Designing a minibinder against a cupin type-1 domain-containing protein

The target is a cupin type-1 domain-containing protein from leotiomyceta.

Target sequence: MASPTDIRWQDQNVVKKDGKWTVDGRPQATVAPAFQESPSNIPNHYYLGLMVTAPVNAATPPHTHGGGAVVATMIRGKMLNQMVCPHHDPNSQGTGPKVYSVGESWYEPPGCHHVRSENVGNEEAQFLAVFVVSKEKVDSEGLASLVVIDAAVEEAKHAAKE

Starting binder: SRRRFRRFFSDAQVERVERQLREQFPDLYALVERAARRLDVSGEDALRLLMALSVDDLIMSGDPEDKAEAFRRKLREEFGVR

Here is the predicted structure of the unmutated complex.
């Protein structure tokens, strides 16, 4: 049988369902607030934590974080992550795919595309995602600015024809 | 003791959502005020709680109508308000 790490991120079927972008046929993660701080030594940015809970087989479509940087740490279960970071190394396939277990962390630099984000384990997974993001962007655009779905960007480009 | 995540959203973030509800979804805003009365909290505190329970919808929904419907569902399911 094919390993989860053998699956190409380009072969994901991304669809819009009930107003949300999803990977077709796969469950969605849920997100709860953890913290939002404004440290005085990081001007004009939030230090923002989100607790993500992913059912077995959950997947999130390819996305960026709208110029934000993310460090995420596994709390329970396993997540496969893969990133393509053209800004840092345009000829690289980026980081992963790699499976992360409890206590392991990954970093998503600004501009990296988080192209696979999947619970490949046999149990519910949970991780804390910590963002460093623009206050102005979050305050003016809302939390939608934290996860910018690649398919939504492509849809908007096609709709912007004259 | 104090709930950590009730302070998750800044005043600016809450004010933006409150304004949007008052201007675009006044029936939903009235439901938030009803939830506040049931919980014996301010309207602002009720909205803060609703927003905290709806973070995934706030992140993943593209347009205001989808967000409003998510809020209505949460009000029904979590607060018993319709």
């Amino acid at each position: 049988m094919a390993s989860p790490t053998d699956i190409r991120w380009q072969d994901q079927n991304v669809v819009k369902k009930d107003g949300k972008w999803t990977v077709d046929g796969r469950p969605q993660a849920t997100v709860a607030p953890a913290f939002q701080e404004s440290p005085s030594n990081i001007p004009n940015h939030y230090y923002l934590g989100l607790m993500v809970t992913a059912p077995v087989n959950a997947a999130t479509p390819p996305h960026t974080h709208g110029g934000g940087a993310v460090v995420a740490t596994m709390i329970r279960g396993k997540m496969l992550n893969q990133m393509v970071c053209p800004h840092h190394d345009p000829n690289s396939q980026g980081t992963g795919p790699k499976v992360y277990s409890v206590g392991e962390s990954w970093y998503e630099p600004p501009g990296c595309h988080h192209v696979r984000s999947e619970n490949v384990g046999n149990e519910e997974a949970q991780f804390l995602a910590v963002f460093v993001v623009s206050k102005e962007k979050v305050d003016s655009e809302g939390l939608a600015s934290l996860v910018v779905i690649d398919a939504a960007v492509e849809e908007a480009k096609h709709a912007a024809k004259e | 003791s104090r709930r950590r995540f009730r302070r998750f959203f800044s005043d600016a973030q809450v004010e933006r959502v409150e304004r949007q509800l008052r201007e675009q979804f006044p029936d939903l805003y009235a439901l938030v005020e009803r939830a506040a009365r049931r919980l014996d909290v301010s309207g602002e505190d009720a909205l803060r709680l609703l927003m905290a329970l709806s973070v995934d919808d706030l992140i993943m929904s593209g347009d205001p109508e989808d967000k409003a419907e998510a809020f209505r569902r949460k009000l029904r399911e979590e607060f018993g308000v319709r």

All structures and effects on binding described here are computed predictions, not measurements.

1. How does L58I, in binder helix 4, compare with the starting design? Prediction: The mutant is a better predicted binder and becomes the reference. Leucine touches target L143, while isoleucine also reaches A144, and binder M60 gains a backbone hydrogen bond with target W21. The branched side chain may fit this nonpolar patch more snugly.

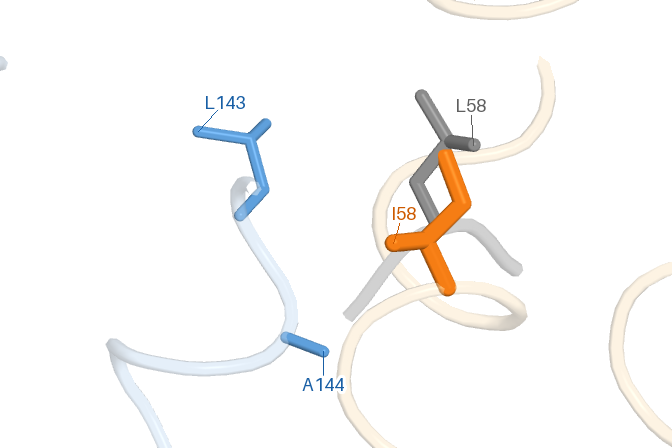
L58I beside target L143 and A144, with the old side chain gray, the new one orange and target residues blue. Only one of the repeated predictions is pictured each time, with dashes for its possible hydrogen bonds; the discussion ignores those that don't recur across predictions.

2. What does E15A/V55F/I59V, in helices 2 and 4, do? Prediction: Predicted binding is essentially unchanged, and the reference stays. Position 15 has no lasting target contact either way. F55 keeps target V31 and P33 and trades L143 for A32 and L50, while V59 keeps V147 but loses L143. Binder Q13 also leaves target D139, so gains and losses may cancel.

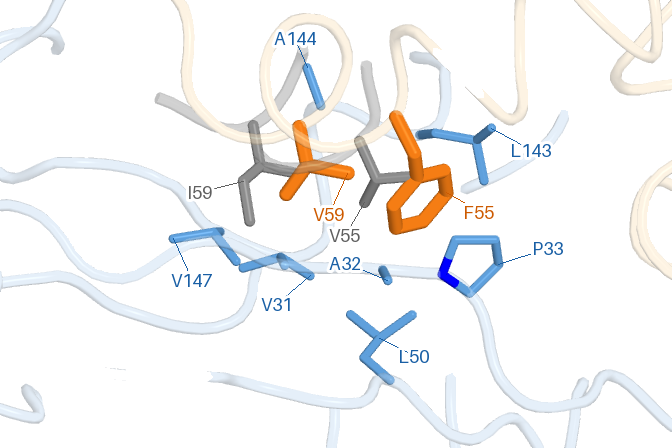
V55F and I59V with target V31, A32, P33, L50, L143 and V147.

3. How does V55F/I58L/M60S, in helix 4 and the following loop, fare? Prediction: It ranks about level and is not kept. F55 again reaches target A32 and L50, and L58 gives up A144. The small serine loses methionine's contacts with target K20, P61 and I149 and the backbone bond with W21. The aromatic ring may offset these losses.

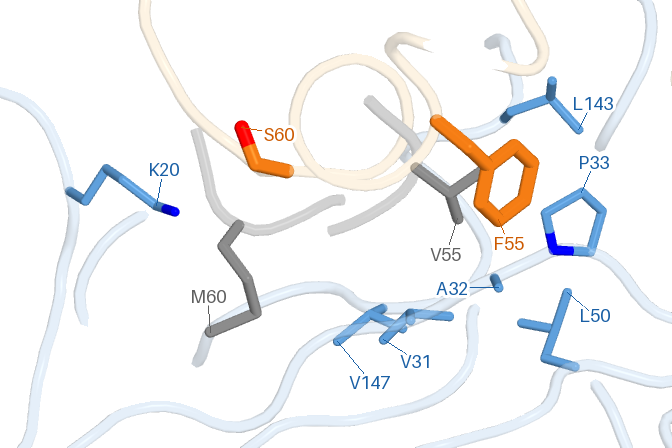
V55F and M60S with target K20, V31, A32, P33, L50 and L143.

4. What follows from I58L/I59V/D66H, in helices 4 and 5? Prediction: The mutant comes out ahead and is the new reference, with leucine back at 58. V59 moves from target L143 to L50 and L146. Backbone hydrogen bonds now join binder L58 to target A144, and binder V59 and S61 to target V147. H66 swaps aspartate's salt bridge with target K16 for a hydrogen bond to the D18 backbone and contact with K20. Closer backbone pairing may explain the gain, but no single substitution can be credited.

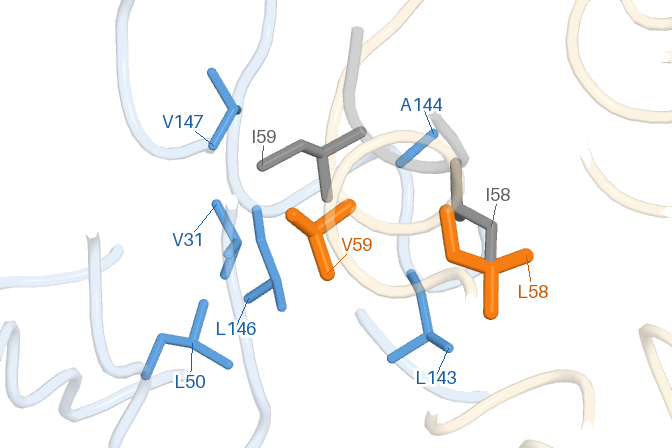
I59V and I58L with target L50, L143, A144, L146 and V147.

5. What is the effect of Q13E, in helix 2? Prediction: It is predicted to destabilize the complex greatly and is dropped. Glutamate keeps glutamine's hydrogen bond to target Q36 and contact with V138, but loses L143 and puts a negative charge near D139. Binder R16 also loses contacts along target S140 to G142. Charge repulsion is a likely cause.

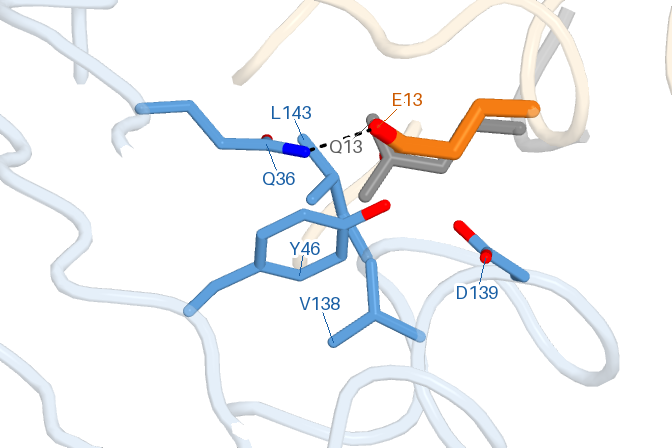
Q13E with target Q36, V138, D139 and L143.

6. How does V59P, in helix 4, compare? Prediction: It ranks far lower, with no reliable placement on the target. Valine sits against target L50 and L146 and shares a backbone hydrogen bond with V147. Proline has no backbone NH and strains helices, so it may disrupt both that pairing and the local shape.

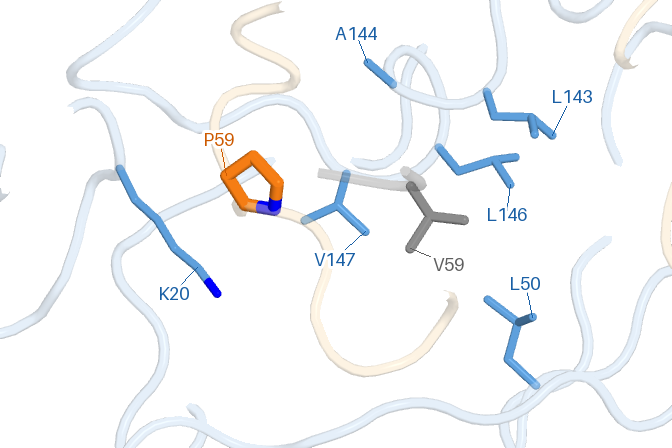
V59P overlaid on the reference pose, with target L50, L146 and V147.

7. What does R3E, in helix 1, do? Prediction: Predicted binding stays about the same, as does the reference. Neither side chain is in lasting contact with the target, which probably explains why reversing the charge matters so little.

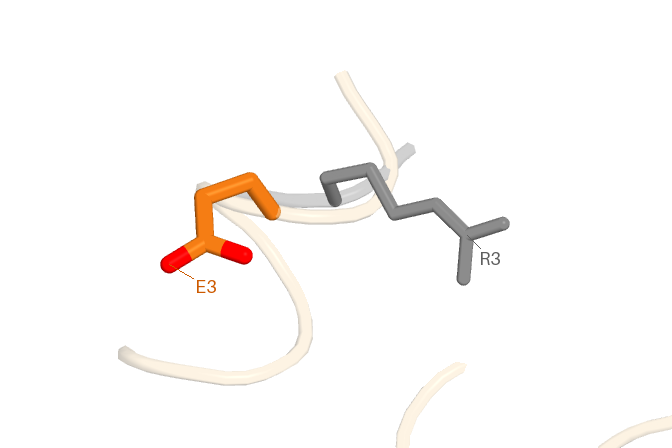
R3E, with no target residue close enough to be drawn.

8. How does F8W/D57I/V59K, in the first loop and helix 4, fare? Prediction: This is a much poorer predicted binder, and its position on the target is uncertain. In the reference, F8 rests against target P33 to Q36 and L48, D57 forms a salt bridge with target K20, and V59 occupies a nonpolar site. A larger ring, a lost salt bridge or a misplaced charge could each contribute.

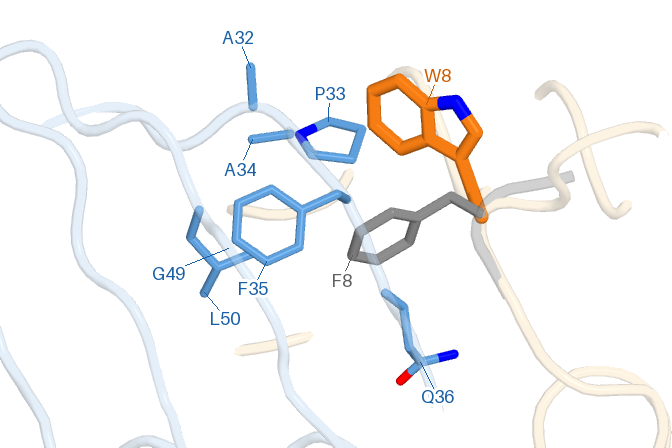
F8W overlaid on the reference pose, with target P33, A34, F35 and Q36.

9. What follows from S10T/D57Q/D63W, in helix 4 and two loops? Prediction: The mutant falls far behind in the prediction and has no dependable pose. Reference S10 hydrogen-bonds to target Y46, while D57 and D63 pair with target K20 and K16. Threonine retains a hydroxyl, but glutamine and tryptophan cannot form salt bridges. The lost acids are plausible culprits, though the effects cannot be separated.

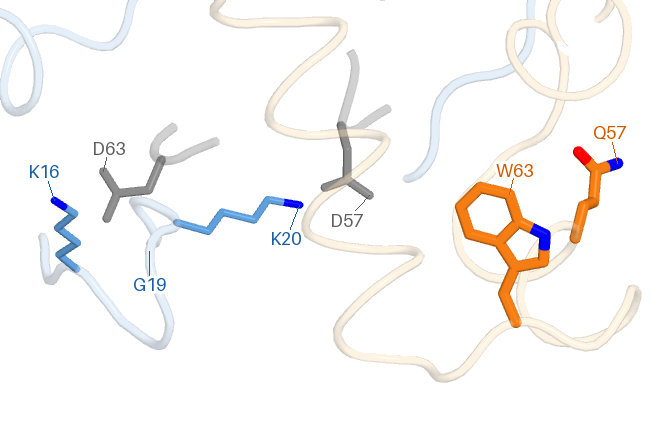
D63W and D57Q overlaid on the reference pose, with target K16, G19 and K20.

10. What is the effect of D63V, in the loop after helix 4? Prediction: Predicted binding is sharply reduced, and no trustworthy complex emerges. Aspartate forms a salt bridge with target K16 and a backbone hydrogen bond with G19. Its charge and fit to the loop appear to outweigh any repulsion from nearby target E155.

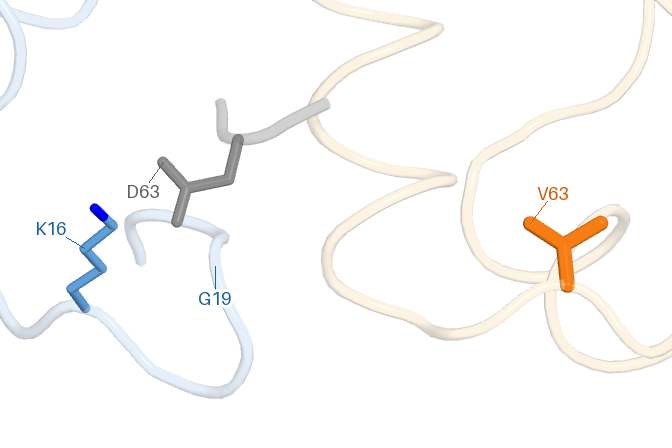
D63V overlaid on the reference pose, with target K16 and G19.

11. How does Q13Y, in helix 2, compare? Prediction: It ranks much lower. Tyrosine touches target G142 and L143 and hydrogen-bonds to the L143 backbone, but gives up glutamine's bond to Q36 and contact with V138. Together with Q13E, this suggests a site suited to a neutral, polar side chain of moderate size.

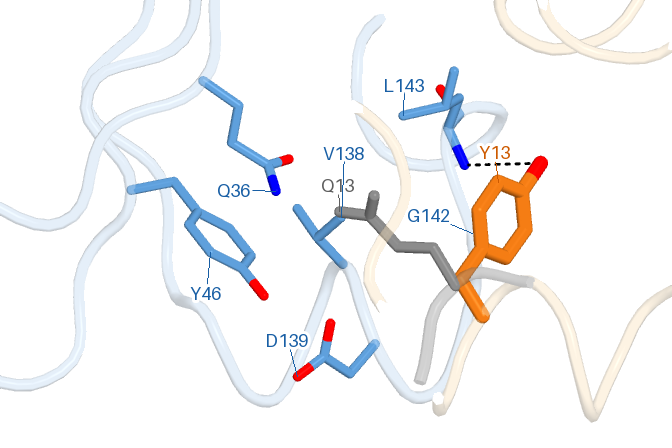
Q13Y with target Q36, V138, G142 and L143.

12. What does L58F, in helix 4, do? Prediction: It is predicted to destabilize the complex severely. The backbone bond with target A144 survives, but the contact with L143 is lost, and binder V59 leaves target L50. Leucine and isoleucine both reach L143, so the rigid ring is probably the wrong shape.

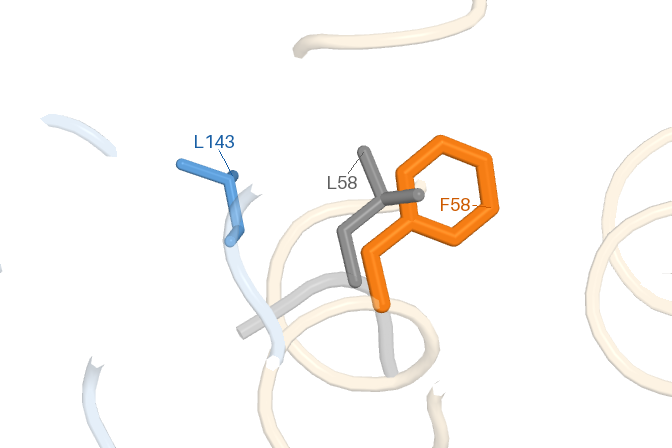
L58F beside target L143.

13. How does K67R, in helix 5, fare? Prediction: The mutant is a poorer predicted binder. Lysine only grazes target A144, and arginine makes no lasting contact. Binder V59 loses its backbone bond with target V147 and binder M60 leaves target I149, but the contacts do not reveal why such a mild change does this.

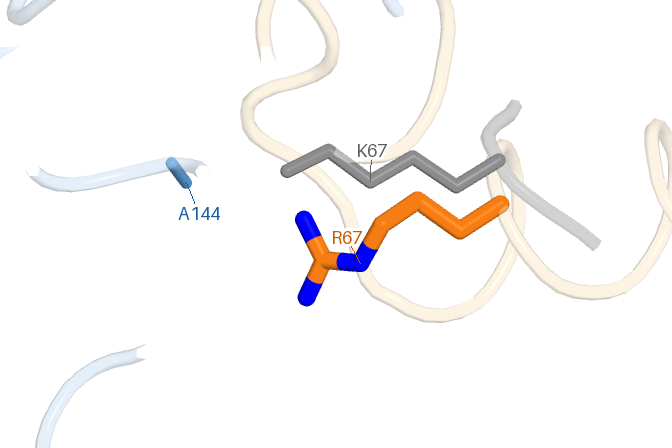
K67R beside target A144.

14. What follows from R16E, in helix 2? Prediction: Predicted binding is reduced. Arginine hydrogen-bonds to the backbone of target S140 and E141 and lies against E141 and G142, whereas glutamate only brushes D139 and S140. It cannot donate those bonds, and its charge probably suits this acidic stretch poorly.

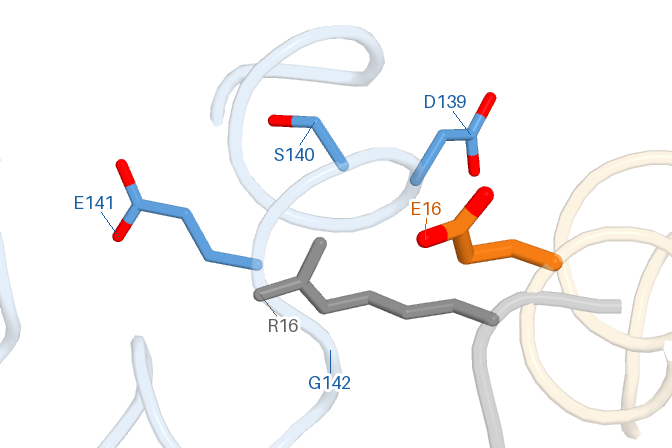
R16E with target D139, S140, E141 and G142.

15. What is the effect of V59K, in helix 4? Prediction: It ranks far lower and cannot be placed with confidence. Lysine likely brings an unpaired charge to valine's site against target L50 and L146. This substitution alone could account for mutant 8, leaving the effects of F8W and D57I unknown.

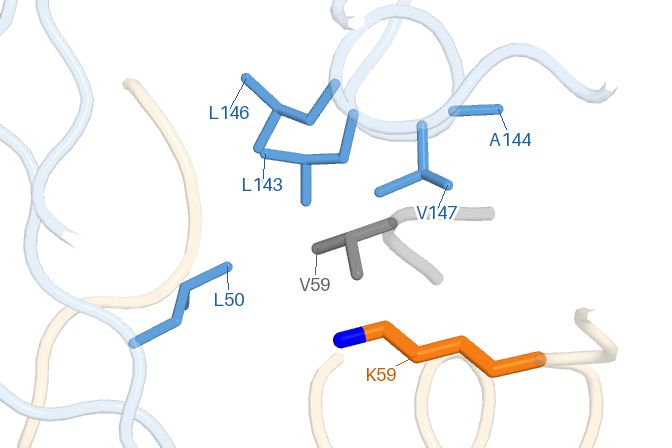
V59K overlaid on the reference pose, with target L50, L146 and V147.

16. How does F8L/A12S/R16A, in the first loop and helix 2, compare? Prediction: The mutant comes out far behind. L8 keeps target P33 and F35 but loses A34, L48 and Q36, including the backbone hydrogen bond. S12 touches target D139 as alanine does, while A16 loses arginine's hold on S140 to G142. Weakening two anchors together may explain the size of the drop.

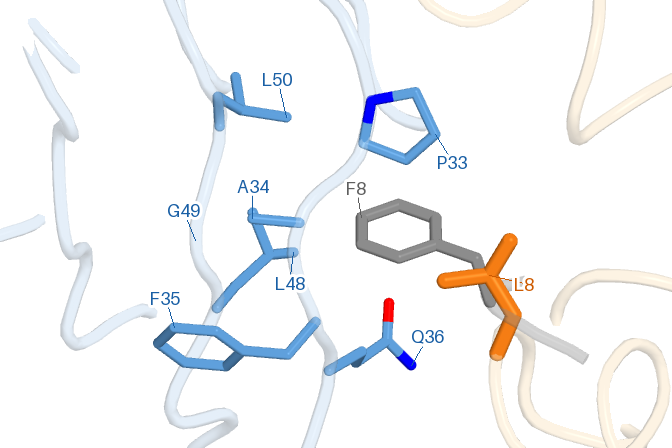
F8L with target P33, A34, F35, Q36 and L48.

17. What does F8L, in the first loop, do alone? Prediction: It ranks lower, though less drastically than mutant 16. Leucine again touches only target P33 and F35 and seems too small to replace the ring. The larger drop in mutant 16 therefore probably involves R16A, A12S or both.

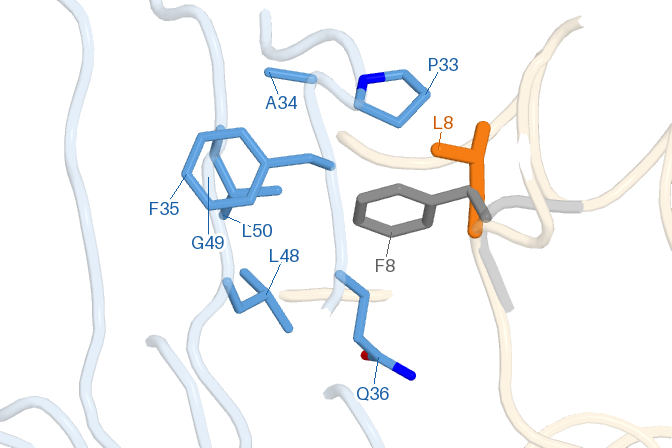
F8L with target P33, A34, F35, Q36 and L48.

18. How does R16V/D56L/L58Y, in helices 2 and 4, fare? Prediction: This is a far poorer predicted binder, with no reliable pose. Valine cannot make arginine's side-chain hydrogen bonds, D56L alters a residue lying against target T30 and V31, and tyrosine puts a ring beside target L143. Mutants 12 and 14 make positions 58 and 16 suspects, but the blame cannot be assigned.

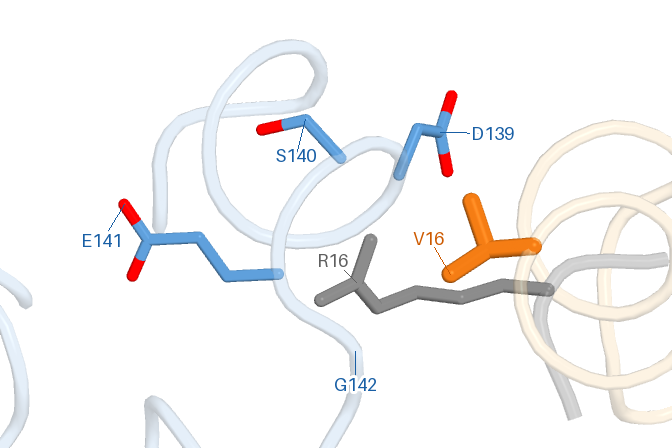
R16V overlaid on the reference pose, with target D139, S140, E141 and G142.

The best design overall is mutant 4, which differs from the start by I59V/D66H. It is a far better predicted binder than the starting design, and its interface is modelled with confidence.

Final binder: SRRRFRRFFSDAQVERVERQLREQFPDLYALVERAARRLDVSGEDALRLLMALSVDDLVMSGDPEHKAEAFRRKLREEFGVR

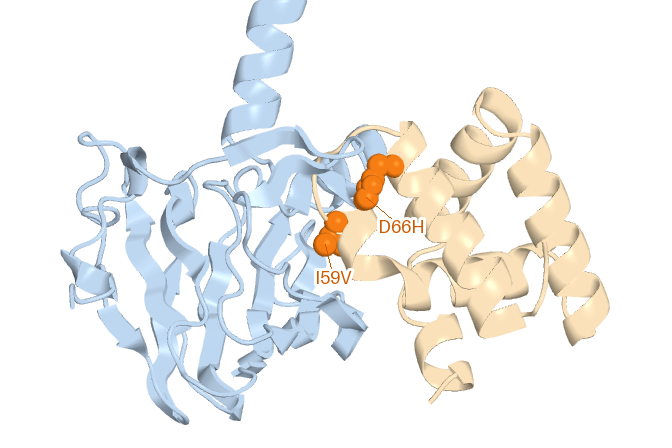
The whole final complex, with the target pale blue, the binder pale orange and side chains that differ from the start as orange spheres.

Against this target, the predictions favor phenylalanine at binder position 8, covering target P33 to Q36 and L48. They favor aliphatic side chains at 58 and 59, against target L143, L50 and L146, with backbone pairing to A144 and V147. Around these, they favor neutral Q13 bonding to target Q36, R16 reaching the S140 and E141 backbone, and acidic D63 facing target K16. Binder D57 and H66 also meet the target around K20, but neither is tested alone, while position 3 tolerates a charge reversal. The substitutions to avoid are acids at 13 or 16, rings at 13 or 58, proline or lysine at 59, leucine at 8, nonpolar replacements at 63 and arginine at 67.